Biochemist: What are the two sequences?

Structural biologist: The target is a VOC family protein from Actinomycetota: MVSFIKSVTFDCREPLRVAAFWAEALGSNVDEDSTPNRAWVEAAGWGGPSLWFIRVPEGKVAKNRQHFDLRPTSNAAEEVRRLVALGARVIQEGGGLVVMADPEGNEFCVE

The starting binder is a nanobody: QVQLVEYGGGSVQAGGYLRLSCVASGSNFRKYIFGWYRQAPGKERELVASINSGGRPQYADSVKGRFTISRDNAKNTVYLQMNSLKPEDTAVYYCAARPVFDYIKVYWGQGTQVTVSS

Predicted starting complex, target first:
């Protein structure tokens, strides 16, 4: 038996805002016990991690060295538009994927 | 910790339908992801459907379009509507729950038999 990823933690300036984005993006919920200093997105499915968002004073200063790859269950272009409407932005397109950023600039891919 | 009791199993003819329910007690229902597993004789237990705390379902390919999972937070109950039943759906069906923050822990019901005759 090996370990598994129980949760993924983001340092952020506005935990509730970033958590709201990821909850909607993944079809989950911001946990009701969340506060402006600490927020959670509950696990979106039977397997896989929850997300934790912790307020820190420093901002993002460089490209992240880790990112999620999201796989839409339907049309990728429609998913990109949905994520933009939720507060993401497109950074780069090409090669069968779209690089995006969440509301605090955390990069992720849609493929 | 959550306690789970299944209801609604039985025998039906192929093409028929059944609705299973799973009543949860002893803990905060909204803090769980629920699933239905099934186990046929001589086979491994397999997940057939799950539903997260916000009501988003996921299905095994073998039951997509035929089974529907739902939850009623007011009644602390999870349902599995099984339509267009086939003999290969014959199994003991188990309700299962995982906490939304600690998905390694799985709580199980005792199971209910579903038998589909050709």
């Amino acid at each position: 038996m090996v370990s598994f990823i129980k949760s993924v933690t983001f340092d952020c300036r506005e935990p509730l805002r970033v958590a709201a984005f990821w909850a909607e993006a993944l079809g989950s919920n911001v946990d009701e016990d969340s506060t402006p200093n600490r927020a959670w997105v509950e696990a979106a499915g039977w397997g896989g991690p929850s997300l934790w968002f912790i307020r820190v004073p420093e901002g993002k200063v460089a490209k992240n060295r880790q990112h999620f790859d999201l796989r839409p269950t339907s049309n990728a272009a429609e998913e990109v538009r949905r994520l933009v409407a939720l507060g993401a932005r497109v950074i780069q397109e090409g090669g069968g994927l779209v690089v995006m950023a969440d509301p605090e600039g955390n990069e992720f891919c849609v493929e | 910790q959550v306690q789970l009791v299944e209801y609604g199993g039985g025998s039906v003819q192929a093409g028929g339908y059944l609705r299973l329910s799973c009543v949860a007690s002893g803990s905060n229902f909204r803090k769980y992801i629920f699933g239905w597993y099934r186990q046929a004789p001589g086979k491994e237990r397999e997940l057939v459907a799950s539903i997260n705390s916000g009501g988003r379902p996921q299905y095994a390919d073998s039951v997509k379009g035929r089974f529907t999972i739902s939850r009623d937070n007011a009644k602390n109950t999870v349902y599995l509507q099984m339509n267009s039943l086939k003999p290969e759906d014959t199994a003991v069906y188990y309700c299962a729950a995982r906490p939304v923050f600690d998905y390694i822990k799985v709580y199980w019901g005792q199971g209910t038999q579903v038998t589909v005759s050709s």

Numbering runs sequentially along each chain, without antibody conventions. Every structure and binding effect here is inferred by computation, not measured.

Biochemist: Where does the nanobody sit?

Structural biologist: Mostly on the target's loops. Binder Ile33, Tyr37, Leu47, Ser50, Ala96 and Arg98 surround target Trp46. CDR1 faces an acidic stretch, CDR2 lies near target Gly27 and Asn29, and CDR3 reaches target Phe4 and Lys6. Each round edits the best design so far, the parent.

Biochemist: Does Lys31Val + Asn52Thr weaken or strengthen binding?

Structural biologist: It weakens predicted binding sharply, leaving no reliable pose. In the parent, Lys31 forms salt bridges with target Asp31 and Asp33, and Asn52 hydrogen-bonds to the backbone of target Gly27 and Ala44. Valine has no charge and threonine less reach, so either could be responsible.

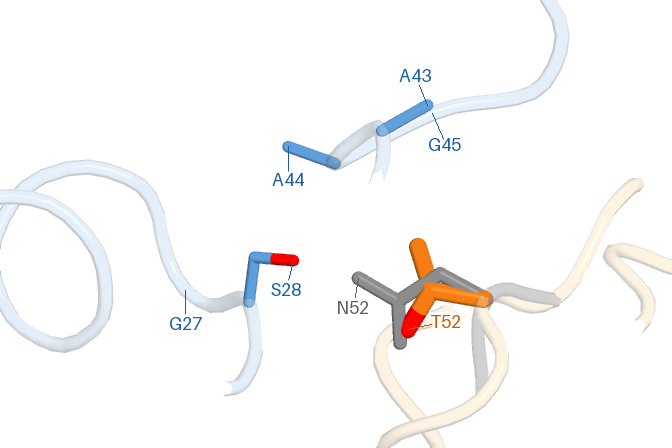
Asn52Thr laid onto the parent's pose near target Gly27 and Ala44, with the old side chain gray, the new one orange and the target blue. In every panel, a dashed line is a polar contact in that particular model; the discussion ignores those that don't recur across predictions.

Biochemist: Does Arg30Ala + Phe34Ile make it bind better?

Structural biologist: No, it is predicted to bind far worse, with no dependable placement. Alanine cannot keep Arg30's salt bridge to target Glu32. Phe34 only grazes target Trp46, but may support CDR1 from within.

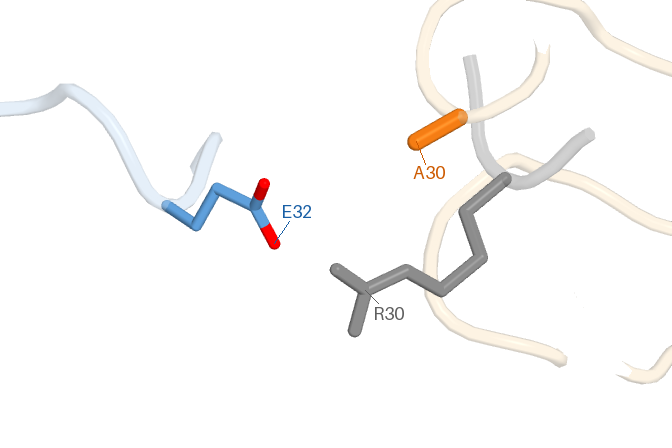
Arg30Ala beside target Glu32.

Biochemist: Any benefit from Gly54Asp + Tyr103Trp?

Structural biologist: None; the pair is a large predicted liability, and the pose becomes uncertain. Tyr103 in CDR3 lies against target Phe4, Ile5, Lys6, Gly47 and Gly48, where tryptophan may be too bulky. Aspartate also brings CDR2 a negative charge against an acidic target.

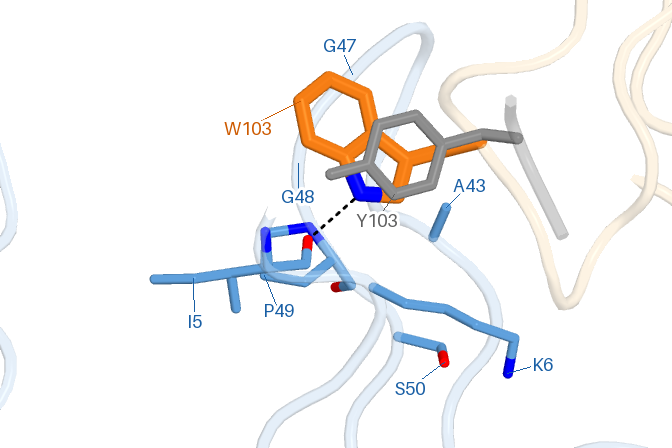
Tyr103Trp near target Ile5, Lys6, Gly47 and Gly48.

Biochemist: Does Ser50Arg + Phe101Ile render the binder less effective?

Structural biologist: Yes, much less in the prediction, which finds no convincing complex. Binder Ser50 sits against target Trp46, where arginine may not fit. Isoleucine also removes the flat ring that Phe101 rests on target Asp31, Trp40, Glu42 and Ser50.

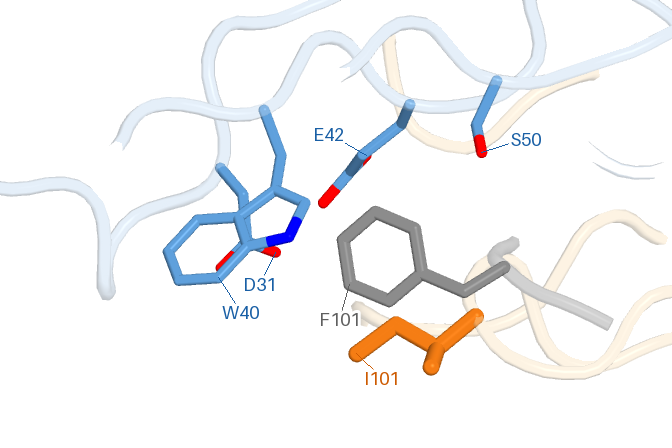
Phe101Ile laid onto the parent's pose, by target Asp31, Trp40, Glu42 and Ser50.

Biochemist: Is Asn28Ser + Gln58Glu harmful or helpful?

Structural biologist: Neither; it is computed as roughly neutral, so the parent stays. Both positions are peripheral. Asn28 skims target Glu32 and serine makes no lasting contact, while either residue at 58 just brushes target Gly45 and Trp46.

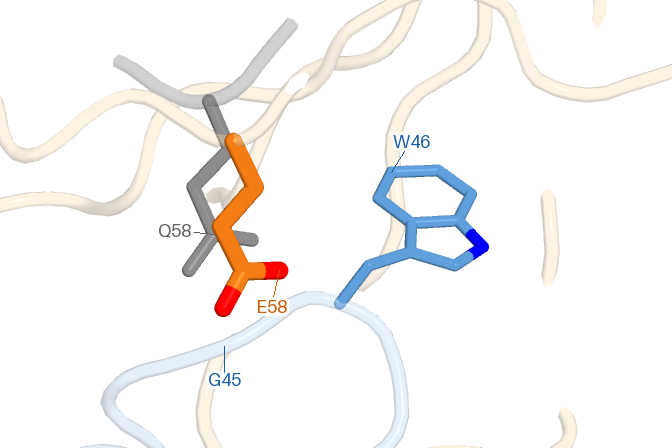
Gln58Glu near target Gly45 and Trp46.

Biochemist: Which way does Ser53Gln + Val100Ile move binding?

Structural biologist: The model has it weakening. Binder Ser53 hydrogen-bonds to target Asn29 and Glu42, whereas the longer glutamine reaches target Asp31. Ile100 loses valine's backbone hydrogen bond to target Ala43, and binder Asn52 loses its bonds to the target backbone. The larger side chains seem to disturb a close fit, despite making some new contacts.

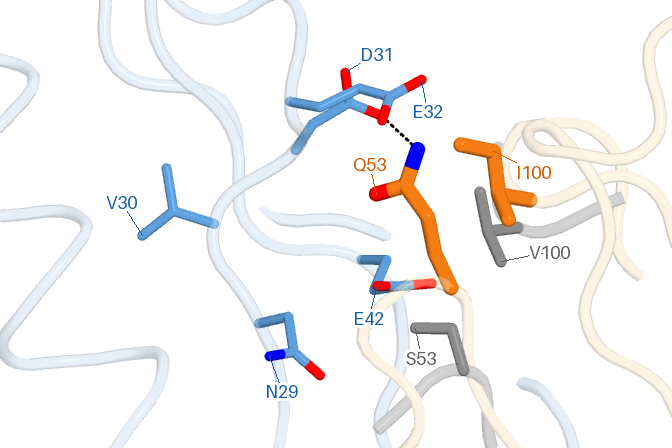
Ser53Gln + Val100Ile near target Asn29, Asp31 and Glu42.

Biochemist: Does Gly54Leu improve binding?

Structural biologist: No, predicted binding drops. Glycine hardly meets target Asn29, and leucine packs against it. Presumably a greasy side chain gains too little on this polar surface to repay the loss of glycine's backbone freedom.

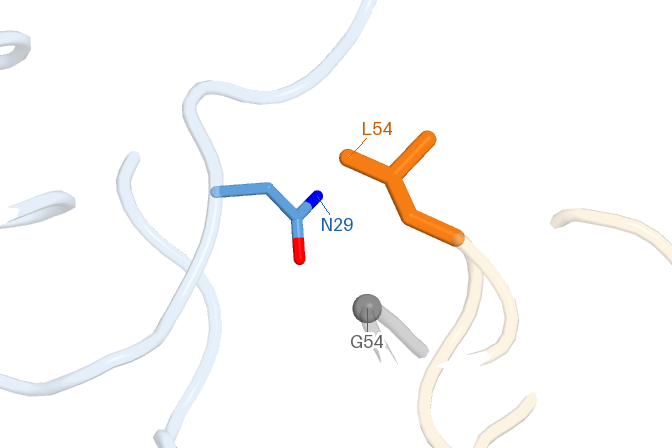
Gly54Leu beside target Asn29.

Biochemist: Anything to gain from Phe34Leu + Asp102Thr?

Structural biologist: No, the model shows a heavy loss and no trustworthy pose. Binder Phe34 and Asp102 make only glancing contact, with target Trp46 and Lys6 respectively, so the contacts don't explain it. Loop shape may be involved.

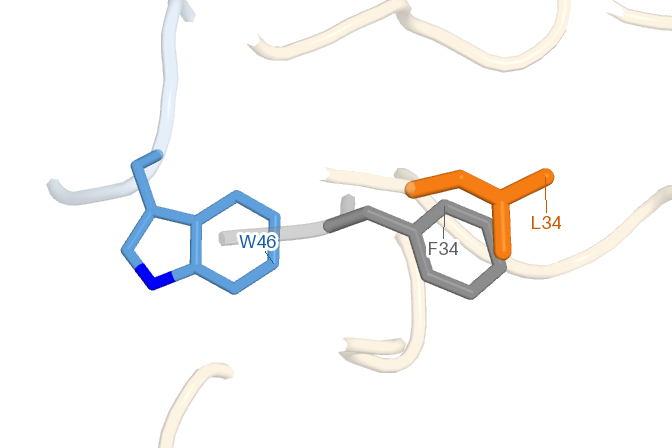
Phe34Leu near target Trp46.

Biochemist: Does Gln58Glu + Val106Thr make the binder less effective?

Structural biologist: No, it is predicted to be more effective, and becomes the parent. The contacts offer no clear reason: Glu58 has no persistent partner, and Thr106 in CDR3, like valine, only skirts target Trp46. Gln58Glu was in a neutral pair earlier, but neither edit appears alone.

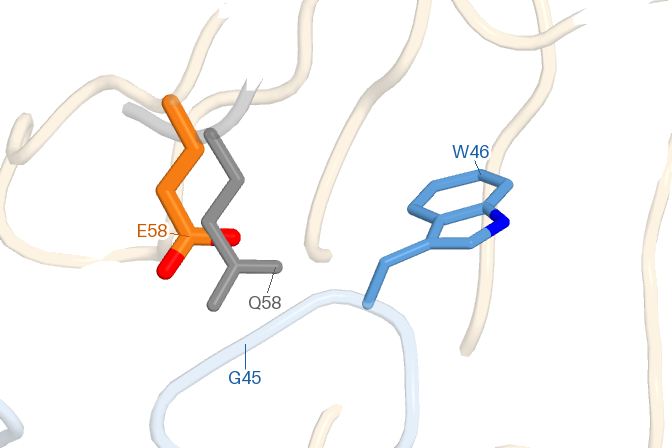
Gln58Glu by target Gly45 and Trp46.

Biochemist: Does Gly54Asp alone harm or help the complex?

Structural biologist: It harms the modelled complex. Aspartate adds packing against target Gly27, Ser28 and Asn29, but its charge probably clashes with nearby acidic residues such as target Glu24.

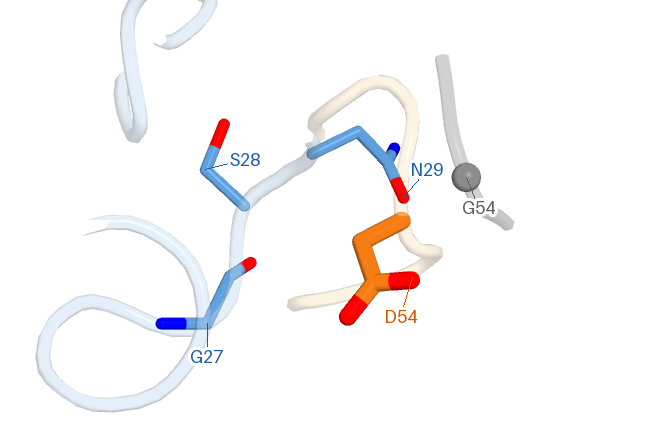
Gly54Asp beside target Gly27, Ser28 and Asn29.

Biochemist: Does Phe34Tyr + Tyr103Asn strengthen or weaken binding?

Structural biologist: Neither; predicted binding is steady, and the parent stays. Tyr34 keeps an aromatic ring and the same faint contact with target Trp46. Asn103 gives up tyrosine's broad packing but hydrogen-bonds to the backbone of target Gly47, suggesting that a ring at 103 is dispensable.

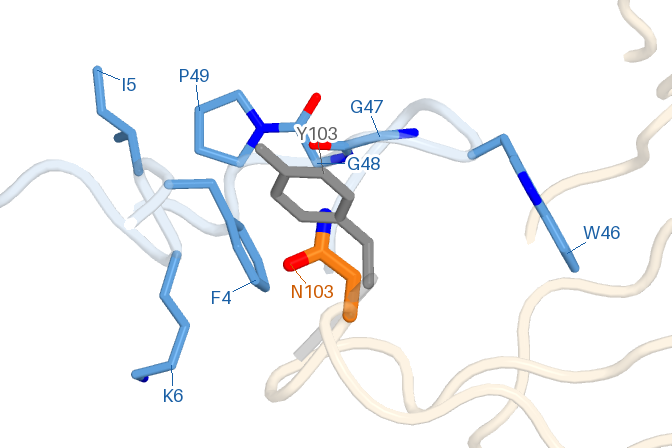
Tyr103Asn near target Phe4, Lys6 and Gly47.

Biochemist: Is binding better with Phe34Met + Gly35Trp?

Structural biologist: No, it is expected to be far worse, without a credible pose. Both CDR1 positions lie at the edge of target Trp46. Tryptophan in place of glycine could take the space that residue needs, and position 34 again loses its ring.

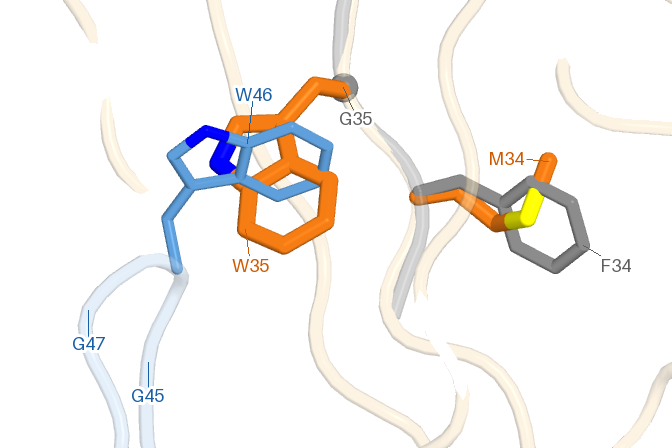
Phe34Met + Gly35Trp laid onto the parent's pose, near target Gly45, Trp46 and Gly47.

Biochemist: Any benefit from Arg98Tyr?

Structural biologist: None; this edit alone is a major predicted liability and leaves the placement unresolved. Arg98 in CDR3 packs against target Trp46 and hydrogen-bonds to its backbone. A rigid tyrosine probably cannot follow the tryptophan's surface as the long, flexible arginine does.

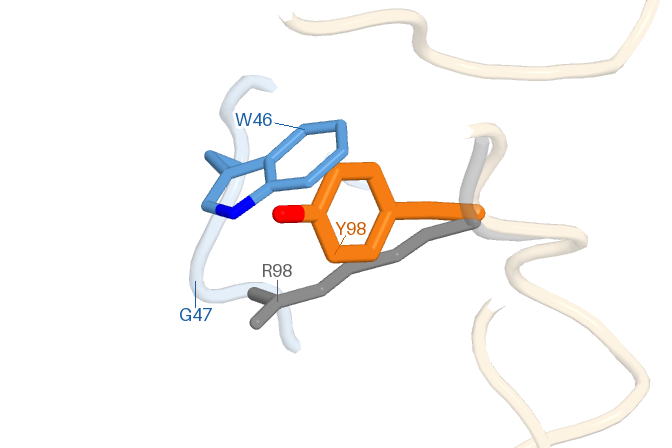
Arg98Tyr laid onto the parent's pose, by target Trp46 and Gly47.

Biochemist: Does Gly54Arg leave the binder less effective?

Structural biologist: No, it is more effective in the model, and is carried forward. Arginine lies along target Gly27, Ser28 and Asn29, hydrogen-bonds to the Ser28 backbone and forms a salt bridge with target Glu24. Leucine and aspartate also added packing yet fared worse, so reach and positive charge likely make the difference.

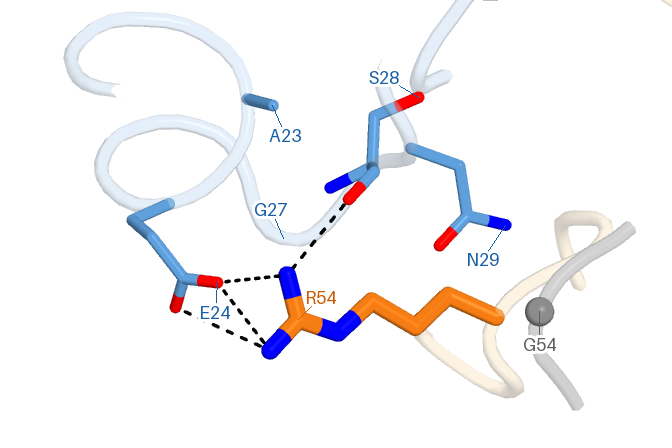
Gly54Arg near target Glu24, Gly27, Ser28 and Asn29.

Biochemist: Is Arg30Leu + Arg56Glu helpful or harmful?

Structural biologist: Harmful, by prediction. Leu30 loses the salt bridge to target Glu32. Glu56 in CDR2 rests on target Gly27 but cannot donate arginine's hydrogen bond to the Leu26 backbone. Both edits remove positive charge, which probably suits this surface poorly.

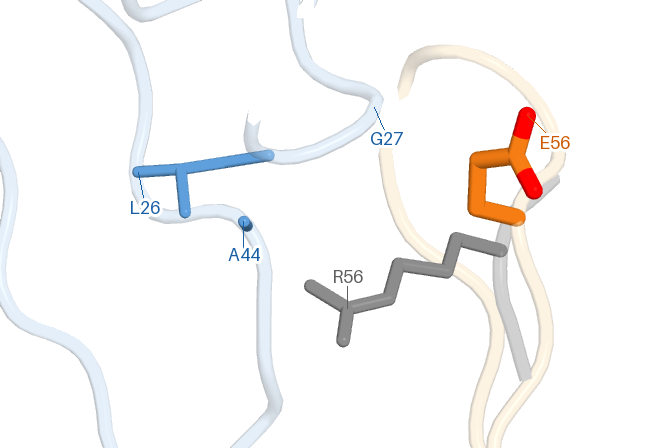
Arg56Glu near target Leu26, Gly27 and Ala44.

Biochemist: Does Gly35Glu + Tyr103Leu weaken binding or strengthen it?

Structural biologist: Computed binding weakens greatly, and no pose is convincing. Glutamate may bury a charge beside target Trp46, while leucine cannot replace Tyr103's hydrogen bond to the target Ile5 backbone. Their effects can't be separated.

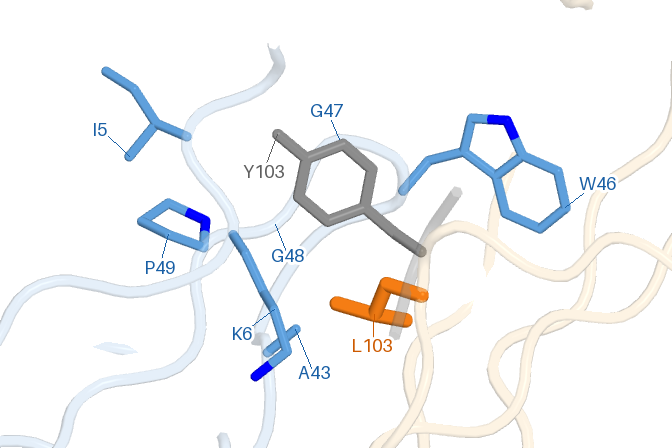
Tyr103Leu laid onto the parent's pose, near target Ile5, Lys6 and Gly47.

Biochemist: Does Pro99Asp + Tyr103Gln give better binding?

Structural biologist: Yes, predicted binding rises, and this becomes the parent. Gln103 trades most of tyrosine's packing for hydrogen bonds to the backbone of target Gly45, Gly47 and Gly48; an amide suits such an exposed glycine loop. Binder Asp102 and Thr106 now pack against target Lys6 and Trp46 respectively, though Arg98 loses its hydrogen bond. Position 99 has no stable contact before or after, but replacing proline could reshape CDR3, so the credit stays with the pair.

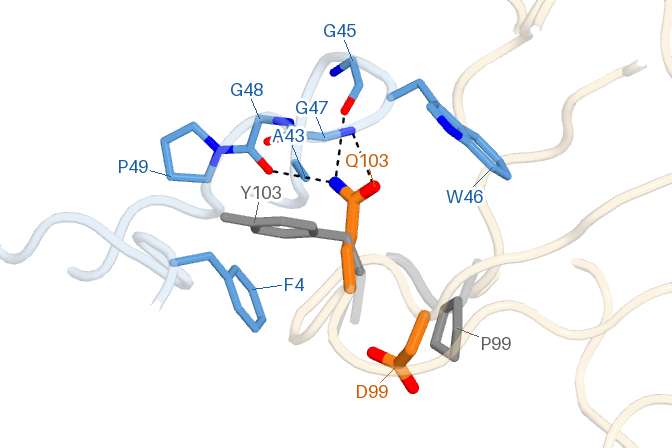
Pro99Asp + Tyr103Gln near target Gly45, Gly47 and Gly48.

Biochemist: Any benefit from Ser53Lys + Ile104Pro?

Structural biologist: None; the predicted loss is large. Lys53 exchanges serine's hydrogen bonds for a salt bridge with target Glu42, while binder Lys31 loses its own bridge to that residue. Pro104 still contacts target Phe4 but may distort CDR3, since binder Phe101 loses its backbone bond to target Ser50 and Asp102 leaves target Lys6.

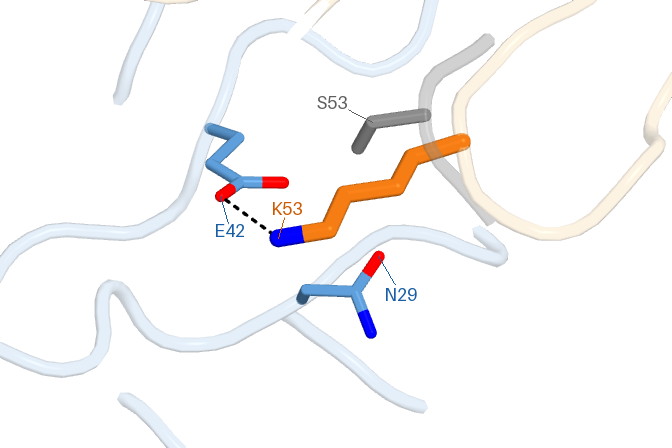
Ser53Lys beside target Asn29 and Glu42.

Biochemist: Which design is best overall?

Structural biologist: The one carrying Gly54Arg + Gln58Glu + Pro99Asp + Tyr103Gln + Val106Thr. It is predicted to bind far better than the start, with a confidently modelled interface: QVQLVEYGGGSVQAGGYLRLSCVASGSNFRKYIFGWYRQAPGKERELVASINSRGRPEYADSVKGRFTISRDNAKNTVYLQMNSLKPEDTAVYYCAARDVFDQIKTYWGQGTQVTVSS

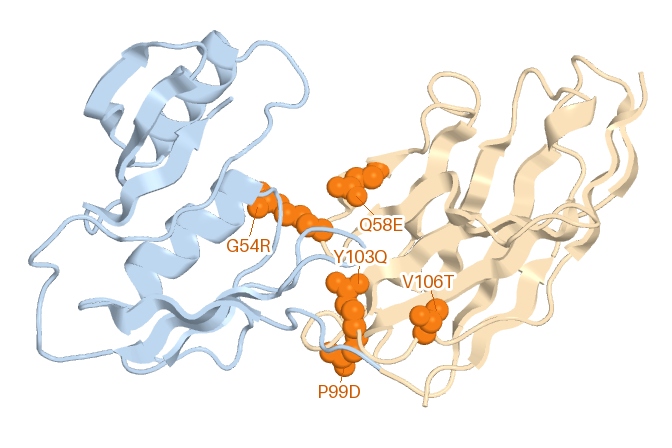
The whole final complex, target pale blue and binder pale orange, with side chains that differ from the start as orange spheres.

Biochemist: So what does this target want from a binder?

Structural biologist: The predictions favor a snug pocket for target Trp46, lined by binder Ile33, Tyr37, Leu47, Ser50, Ala96 and Arg98. They favor positive charge toward the target's acidic residues, with Arg54 reaching Glu24 and Lys31 meeting Asp31, Glu32 and Glu42. The target's exposed backbone suits hydrogen-bond donors such as binder Asn52, Arg56 and Gln103, while binder Val100, Phe101 and Ile104 supply packing.

The clearest things to avoid are tyrosine at binder position 98 and leucine or aspartate at 54. More tentatively, because the evidence comes from paired edits, the predictions favor keeping arginine at 30, an aromatic ring at 34, glycine at 35 and serine at 50 and 53, and avoiding proline at 104.